Student: The target is the ferric uptake regulation protein from Pseudomonadota, with this sequence: MANSNALRKAGLKVTTPRLRILEFLETSDQRHVTAEDVYRALLGTDEEVGLATIYRVLTQFEQAGMVQRHHFESERSVFELGTGVGPCHHDHLVCERCGAVLEFRDDAIEAAQQRIAAERGFKVTDHSLYIHGVCDTCQREAAERGR
The starting binder is this one: NFKNSAEYQKIQKKIMRMYIVFQRYYQELKKLFKDEDYKDFELVYKVFKSLYKRLHKLMKKNNFNKKLLKVLQRQMKEIQKLIKKVKKALQ
Everything said here about structure and binding is calculated; none of it has been measured. Take M16I and N65Q together first. Met16, on the binder's first helix, lies against the target's Tyr130 and His132, while Asn65, in a loop, grazes the target's Glu96 and His132. Do these replacements affect how the binder is predicted to bind?

Tutor: They don't appear to: predicted binding is about the same, and the starting design stays the running best. Ile16 keeps the target's Tyr130 but gives up His132, and Gln65 still only grazes Glu96. At position 16 one oily side chain replaces another, which may be why so little changes.

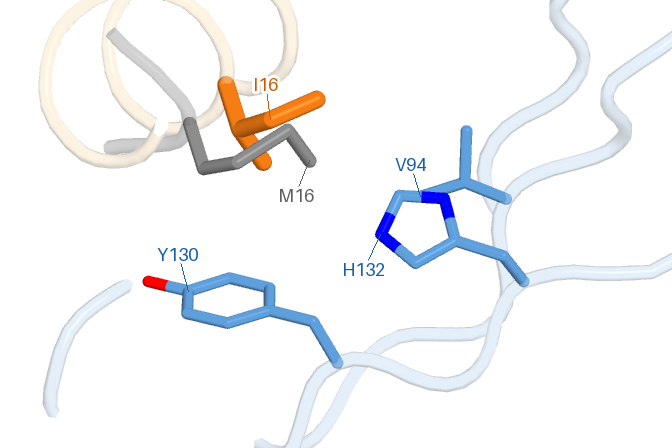
M16I in close-up, with the old side chain in gray, the new one in orange and the target's Val94, Tyr130 and His132 in blue. Only one of the repeated predictions is pictured each time, with dashes for its possible hydrogen bonds; some don't hold up in repeat predictions, and the text doesn't count them.

Student: Next, R24S with E28N, both on the first helix. Arg24 forms salt bridges with the target's Glu26 and Glu103. Glu28 touches the target's Ala2 and hydrogen-bonds to Ser4 and to the backbone of Asn3 and Ser4. Would this mutant be expected to bind less well than the running best?

Tutor: No, it is predicted to bind better, and it becomes the running best. Ser24 hydrogen-bonds to the target's Asn3 through both side chain and backbone, and touches Pro87. Asn28 keeps its hydrogen bonds to Ser4 and rests on Asn3. Small polar side chains may suit this polar stretch near the target's first residues, but the two replacements came together, so neither earns the credit alone.

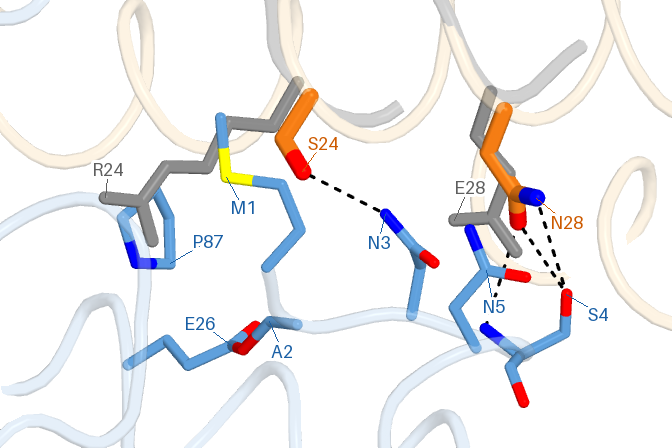
R24S and E28N in close-up, with the target's Met1, Ala2, Asn3, Ser4, Asn5, Glu26 and Pro87.

Student: I need a binder at least as good as the running best. Ile20, on the first helix, touches the target's Pro87, Cys88, His92, Val101 and Tyr130. Val47, on the second, lies against Leu19, Arg20 and Glu23. Does the I20L and V47A mutant clear that bar?

Tutor: No, it is predicted to fall far short, so the running best stands. Leu20 loses the target's Pro87 and Cys88, and Ala47 keeps only Leu19. Alanine is smaller than valine and probably covers less of the target, but the pair can't be separated here.

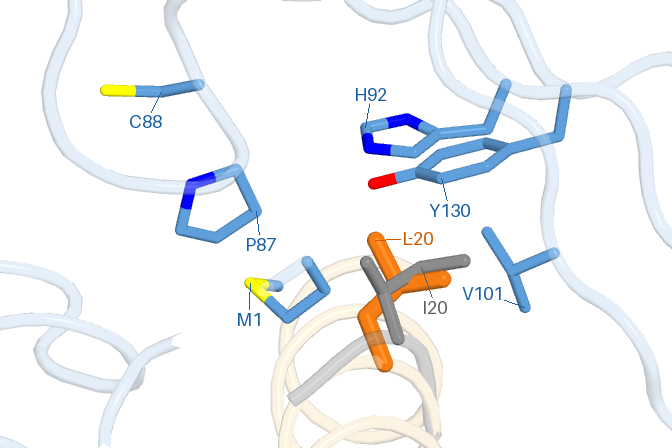
I20L in close-up, with the target's Met1, Pro87, Cys88, His92, Val101 and Tyr130.

Student: Then try I20L with S50Q instead. Ile20 has the same contacts as before, and Ser50, on the second helix, hydrogen-bonds to the target's Glu47. Is this combination deleterious to predicted binding?

Tutor: Yes, strongly deleterious by prediction, and it is dropped. Leu20 again misses the target's Pro87 and Cys88, while Gln50 trades Glu47 for a hydrogen bond to Asp46. Leucine is as oily as isoleucine, so the difference may lie in side-chain shape. I20L is common to both of these mutants, which raises suspicion without isolating it.

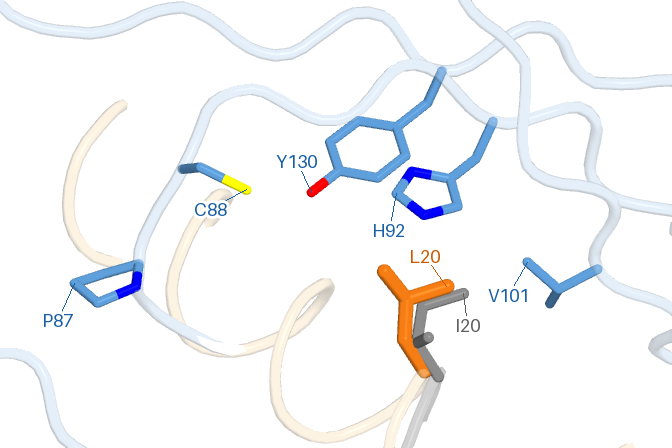
I20L in close-up, with the target's Pro87, Cys88, His92, Val101 and Tyr130.

Student: What about R17E and L43F? Arg17, on the first helix, hydrogen-bonds to the backbone of the target's Glu26 and touches Cys88. Leu43, on the second helix, rests on the target's Val14. Does the change affect predicted binding?

Tutor: It seems to: binding is predicted to weaken greatly, so the running best is unchanged. The whole binder moves to a different placement. Glu17 just grazes the target's Tyr130, and Phe43 lies against Glu36, Asp37 and Arg40. A negative charge at 17 may be unwelcome near the target's Glu26, though L43F could share the blame.

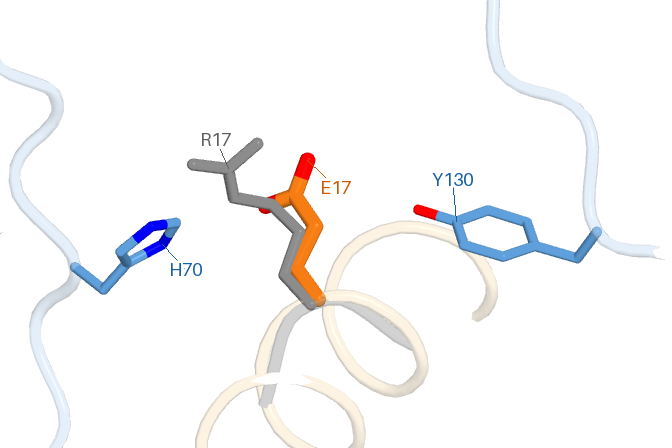
R17E in close-up, the old binder laid onto the new pose, with the target's His70 and Tyr130.

Student: Now three at once: I20L, N28L and R54D. Ile20 touches the same five target residues as before. Asn28 rests on the target's Asn3 and hydrogen-bonds to Ser4's side chain and backbone. Arg54, on the second helix, forms a salt bridge with the target's Glu23, despite the like-charged Arg20 nearby. Would this mutant be predicted to bind less well than the running best?

Tutor: Yes, far less well, and it goes no further. The prediction settles on no reliable placement, so there are no new contacts to interpret. Asp54 would swap a charge that attracts the target's Glu23 for one that repels it, a plausible contributor, but the three replacements can't be told apart.

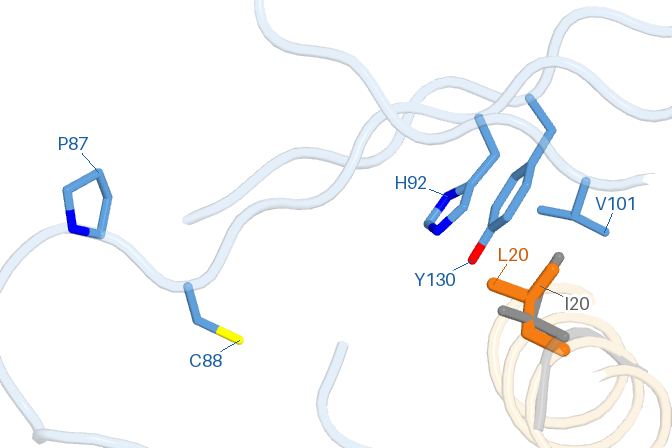
I20L in close-up, with the target's Pro87, Cys88, His92, Val101 and Tyr130.

Student: Consider Q23H, R54N and L68F. Gln23, on the first helix, touches the target's Val101. Arg54 has its salt bridge with Glu23, and Leu68, on the third helix, lies against Val94. Is the mutant predicted to be at least as good as the running best?

Tutor: No, it falls short in the prediction, and the running best is kept. His23 holds on to the target's Val101 and adds a hydrogen bond to the backbone of Gly99. Phe68 keeps Val94 and adds Glu96. Asn54, however, reaches nothing on the target. The lost charge pairing with Glu23 is a likely reason, since the other two replacements gain contacts.

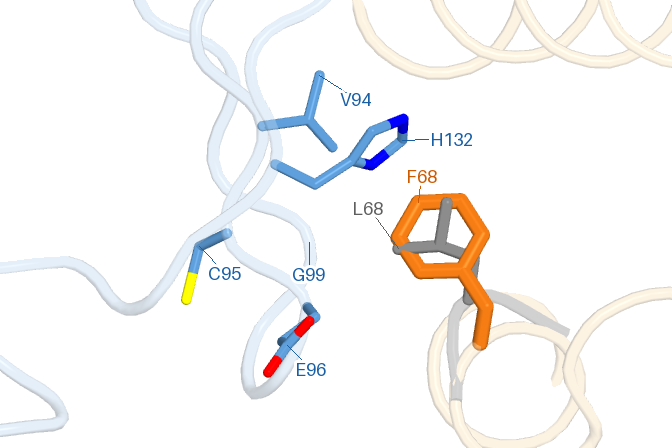
L68F in close-up, with the target's Val94, Cys95, Glu96, Gly99 and His132.

Student: Is K13M with R17Y deleterious? Lys13 has no lasting contact with the target, while Arg17 hydrogen-bonds to the backbone of Glu26 and touches Cys88.

Tutor: Yes, the prediction makes it strongly deleterious, and it is set aside. Tyr17 leaves the target's Glu26 and Cys88, hydrogen-bonding to Ser128 and resting on Tyr130 instead. Met13 still touches nothing. The loss of a positive charge near Glu26 may be what hurts, though the pair was tested only together.

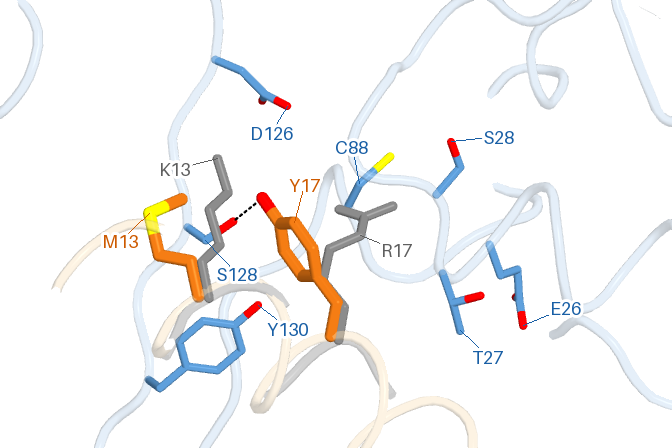
K13M and R17Y in close-up, with the target's Glu26, Thr27, Ser28, Cys88, Asp126, Ser128 and Tyr130.

Student: Try S24Y and V44H. Ser24 hydrogen-bonds to the target's Asn3 and touches Pro87. Val44, on the second helix, rests on the target's Leu19. Any predicted effect on binding?

Tutor: There seems to be: binding is predicted to weaken greatly, and the running best holds. Again no dependable placement emerges, so new contacts can't be described. Histidine is more polar than valine and may suit the oily Leu19 less well, but the much bulkier Tyr24 could matter just as much.

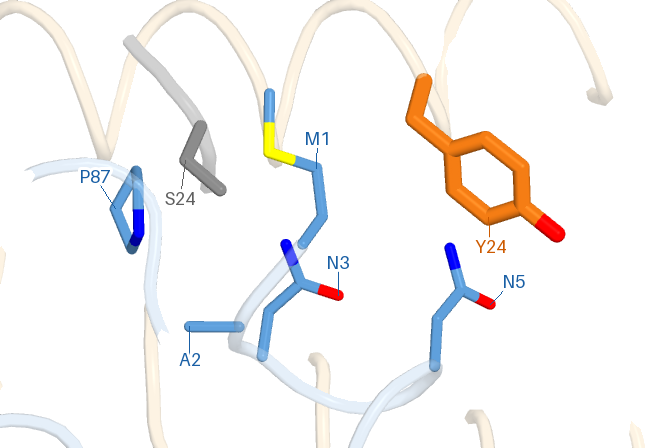
S24Y in close-up, the variant laid onto the earlier design's pose, with the target's Met1, Ala2, Asn3, Asn5 and Pro87.

Student: Next come M18T, V21Y and K67N. On the first helix, Met18 touches the target's Thr27, and Val21 touches Glu26 and Thr27. Lys67, on the third helix, forms a salt bridge with Glu96. Would this mutant be predicted to bind less well than the running best?

Tutor: Yes, far less well, so nothing is carried forward. Thr18 only grazes the target's Thr27. Tyr21 actually touches more, adding Glu23 and Pro87. Asn67 hydrogen-bonds to the backbone of Glu96 but has no charge to pair with it. That may contribute, yet these contacts don't explain so large a drop.

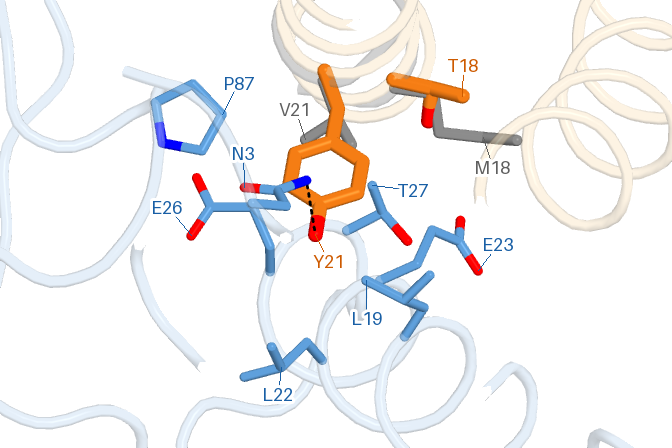
M18T and V21Y in close-up, with the target's Asn3, Leu19, Leu22, Glu23, Glu26, Thr27 and Pro87.

Student: Does S24R with D40E and K67R match the running best? Ser24 hydrogen-bonds to the target's Asn3. Asp40, on the second helix, pairs with Arg8 and touches Val14, and Lys67 pairs with Glu96.

Tutor: Yes, it is predicted to match it, but not to beat it, so the running best stays. Arg24 gives up Asn3 for a salt bridge with the target's Glu103. Glu40 keeps Arg8 and adds a hydrogen bond to Ser4. Arg67 still lies against Glu96, though without a salt bridge and with the target's Arg97 close by. Positions 40 and 67 keep their sign of charge, which may help explain the small net effect.

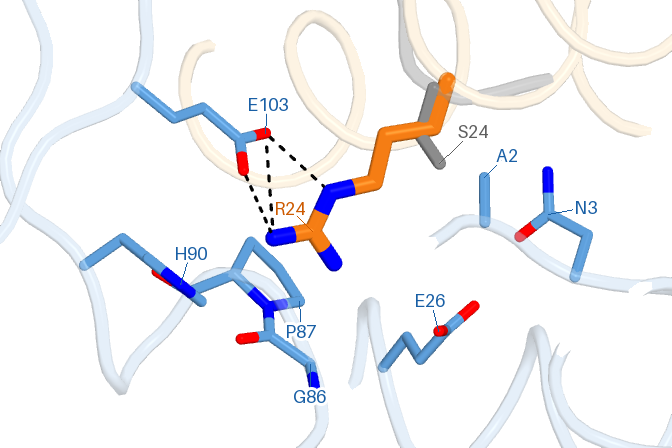
S24R in close-up, with the target's Ala2, Asn3, Glu26, Gly86, Pro87, His90 and Glu103.

Student: Is M18Q with V44P deleterious to predicted binding? Met18 touches the target's Thr27, and Val44 rests on Leu19.

Tutor: Yes, strongly so by prediction, and the running best is untouched. The binder shifts to another placement, where Gln18 grazes the target's His71 and Pro44 touches nothing. Proline fits poorly within a helix and may disturb the second one, though M18Q came along with it.

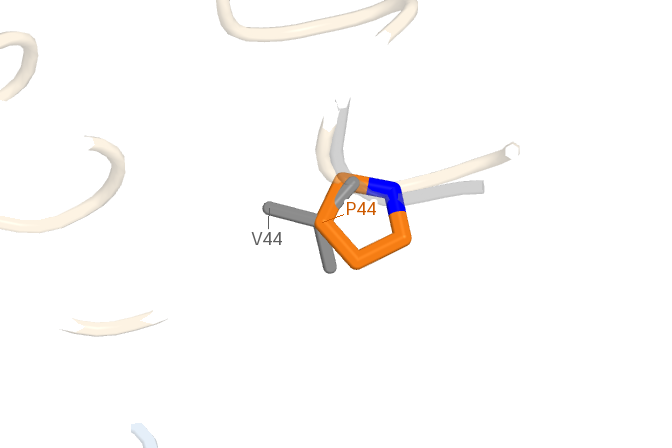
V44P in close-up, the old binder laid onto the new pose, with no target residue close enough to be drawn.

Student: Now D40E, L43I and L51S, all on the second helix. Asp40 pairs with the target's Arg8 and touches Val14, Leu43 rests on Val14, and Leu51 lies against Glu23. Do they affect predicted binding?

Tutor: They seem to: binding is predicted to improve, and this mutant becomes the running best. Glu40 keeps its salt bridge with the target's Arg8 and adds a hydrogen bond to Ser4. Ile43 touches Val14 and Thr15, and its backbone hydrogen-bonds to Thr16. Ser51 merely grazes Glu23. Glutamate's extra length may let it serve both Arg8 and Ser4, but the gain belongs to the trio.

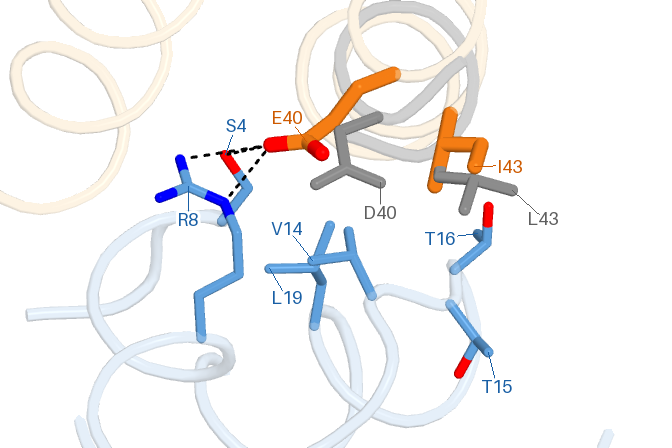
D40E and L43I in close-up, with the target's Ser4, Arg8, Val14, Thr15, Thr16 and Leu19.

Student: From there, try Y25K and E40Q. Tyr25, on the first helix, touches the target's Ala2 and Glu23, and hydrogen-bonds to Glu23 and to the backbone of Leu19. Glu40 has its contacts with Arg8, Ser4 and Val14. Would this mutant be predicted to bind less well?

Tutor: Yes, less well, so the running best remains. Lys25 forms a salt bridge with the target's Glu23 but loses Ala2 and Leu19. Gln40 only grazes Arg8 and Val14. Glutamine has no charge to pair with Arg8, a likely part of the loss, though Y25K may add to it.

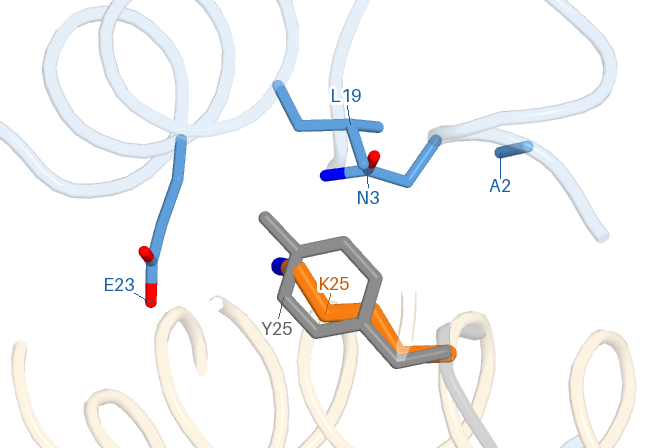
Y25K in close-up, with the target's Ala2, Asn3, Leu19 and Glu23.

Student: And R54L, K67Y and R74Q? Arg54 now pairs with both Glu23 and Glu47 of the target, and Lys67 with Glu96. Arg74, on the third helix, hydrogen-bonds to the backbone of Arg97. Does that mutant reach the running best in the prediction?

Tutor: No, it falls far short, and it is discarded. Leu54 and Gln74 have no lasting contact with the target, and Tyr67 lies against Glu96 without a salt bridge. Losing positive charge opposite the target's glutamates probably hurts, but the share of each replacement is unknown.

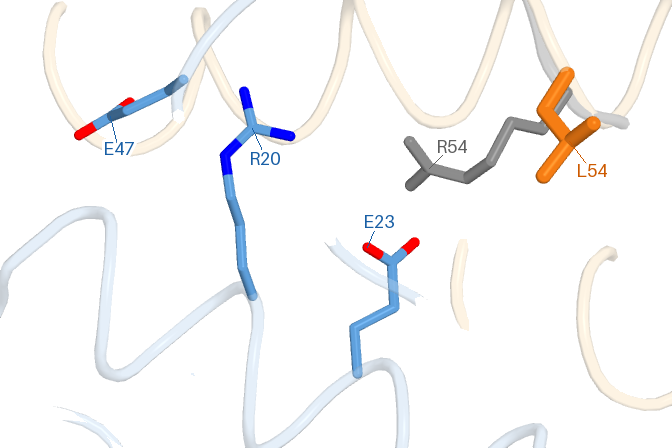
R54L in close-up, with the target's Arg20, Glu23 and Glu47.

Student: Is Y19F with F64M deleterious? Tyr19, on the first helix, only grazes the target's Val94, Gly99 and Val101, and Phe64, in a loop, touches nothing.

Tutor: No, it is predicted to be advantageous, and it becomes the running best. Phe19 settles against the target's Val94 and Gly99, while Met64 still touches nothing. Phenylalanine lacks tyrosine's polar hydroxyl, which may suit the oily Val94. Any part played by F64M can't be read from the contacts.

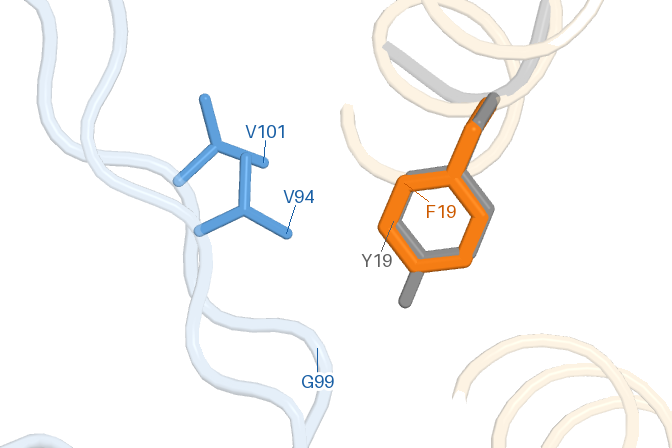
Y19F in close-up, with the target's Val94, Gly99 and Val101.

Student: Back to position 20, with I20F and L32H. Ile20 now touches the target's Met1, His92, Val101 and Tyr130. Leu32, also on the first helix, grazes Ser4. Is there a predicted effect?

Tutor: There seems to be: binding is predicted to weaken, so the running best is kept. Phe20 loses the target's Met1 but gains Pro87 and Val94, and His32 hydrogen-bonds to Ser4. More contacts don't bring a better prediction here. The larger ring may crowd its neighbour, since the binder's Phe19 loses Val94.

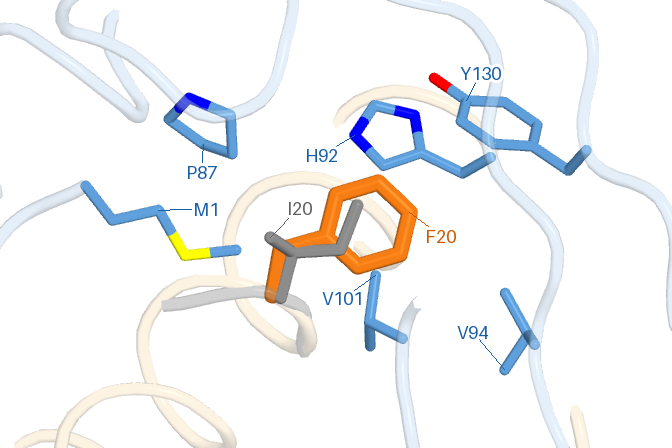
I20F in close-up, with the target's Met1, Pro87, His92, Val94, Val101 and Tyr130.

Student: What if S24R and N28E restore the starting residues? Ser24 now touches the target's Met1 and hydrogen-bonds to Asn3 and to the backbone of Ala2. Asn28 rests on Asn3 and hydrogen-bonds to Ser4. Would that be predicted to bind less well?

Tutor: Yes, less well, and the running best stands. Arg24 regains salt bridges with the target's Glu26 and Glu103, and Glu28 keeps its hydrogen bonds to Ser4 but leaves Asn3. The regained salt bridges apparently don't make up for the lost polar contacts with Ala2 and Asn3.

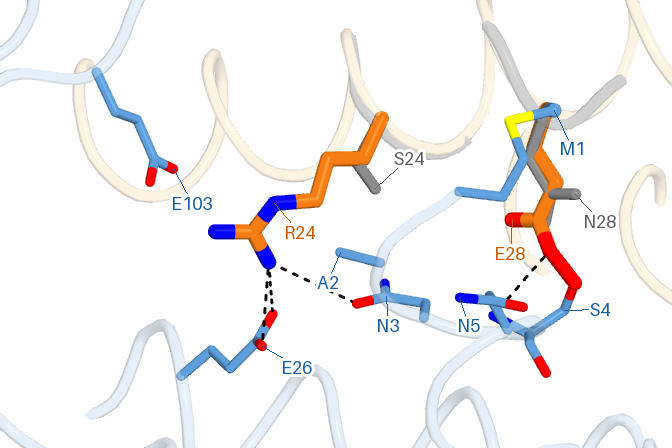
S24R and N28E in close-up, with the target's Met1, Ala2, Asn3, Ser4, Asn5, Glu26 and Glu103.

Student: And K14P with K67Q? Lys14, on the first helix, hydrogen-bonds to the backbone of the target's Thr27, and Lys67 pairs with Glu96. Is it predicted to be as good as the running best?

Tutor: No, it falls short in the prediction, and the running best is unchanged. Pro14 reaches nothing on the target, and Gln67 touches Glu96 without a salt bridge. Proline has no polar side chain to replace lysine's hydrogen bond, a likely cause, with the lost charge at 67 perhaps adding to it.

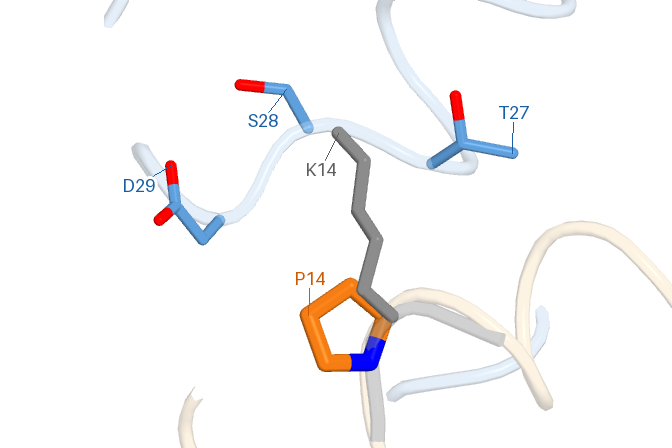
K14P in close-up, with the target's Thr27, Ser28 and Asp29.

Student: Which design is best overall, then?

Tutor: The one that gained Y19F and F64M, on top of R24S, E28N, D40E, L43I and L51S. It is predicted to bind far better than the start, though whether it really binds is unknown. Its sequence is: NFKNSAEYQKIQKKIMRMFIVFQSYYQNLKKLFKDEDYKEFEIVYKVFKSSYKRLHKLMKKNNMNKKLLKVLQRQMKEIQKLIKKVKKALQ

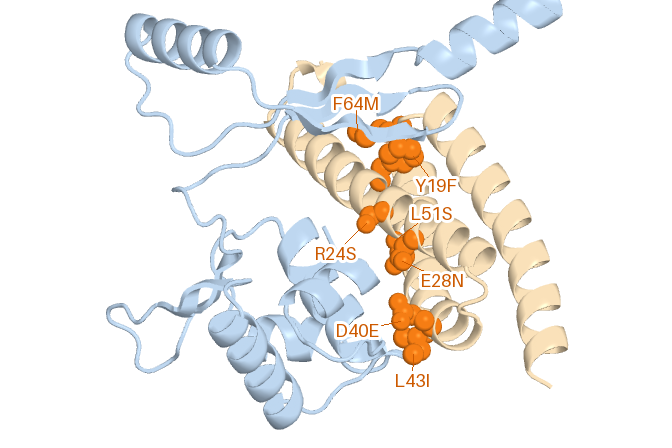
The whole final complex, with the target in pale blue, the binder in pale orange and the side chains that differ from the start as orange spheres.

Student: So what does this target want from a binder?

Tutor: The predictions favor a first helix with an oily face. Ile20 sits at its centre, against the target's His92, Val101 and Tyr130, and every mutant with leucine or phenylalanine there does worse. Phe19 beside it looks favorable against Val94. Near the target's first residues, Ser24 and Asn28 are favored as a pair, although arginine at 24 was tolerated once in other company.

Positive charge is favored at Arg17, near the target's Glu26, at Arg54, facing Glu23 and Glu47, and at Lys67, facing Glu96. Arginine at 67 was tolerated in a neutral mutant, while every mutant with an uncharged residue there does worse. On the second helix, Glu40 suits the target's Arg8 and Ser4, Ile43 suits Val14 and Thr15, and Val44 and Val47 are best left oily and unchanged.

What to avoid is negative charge at 17 or 54, proline within the helices, and swapping Ile20 even for a close relative. Most of these replacements were tested in company, so each lesson is a lean rather than a proof.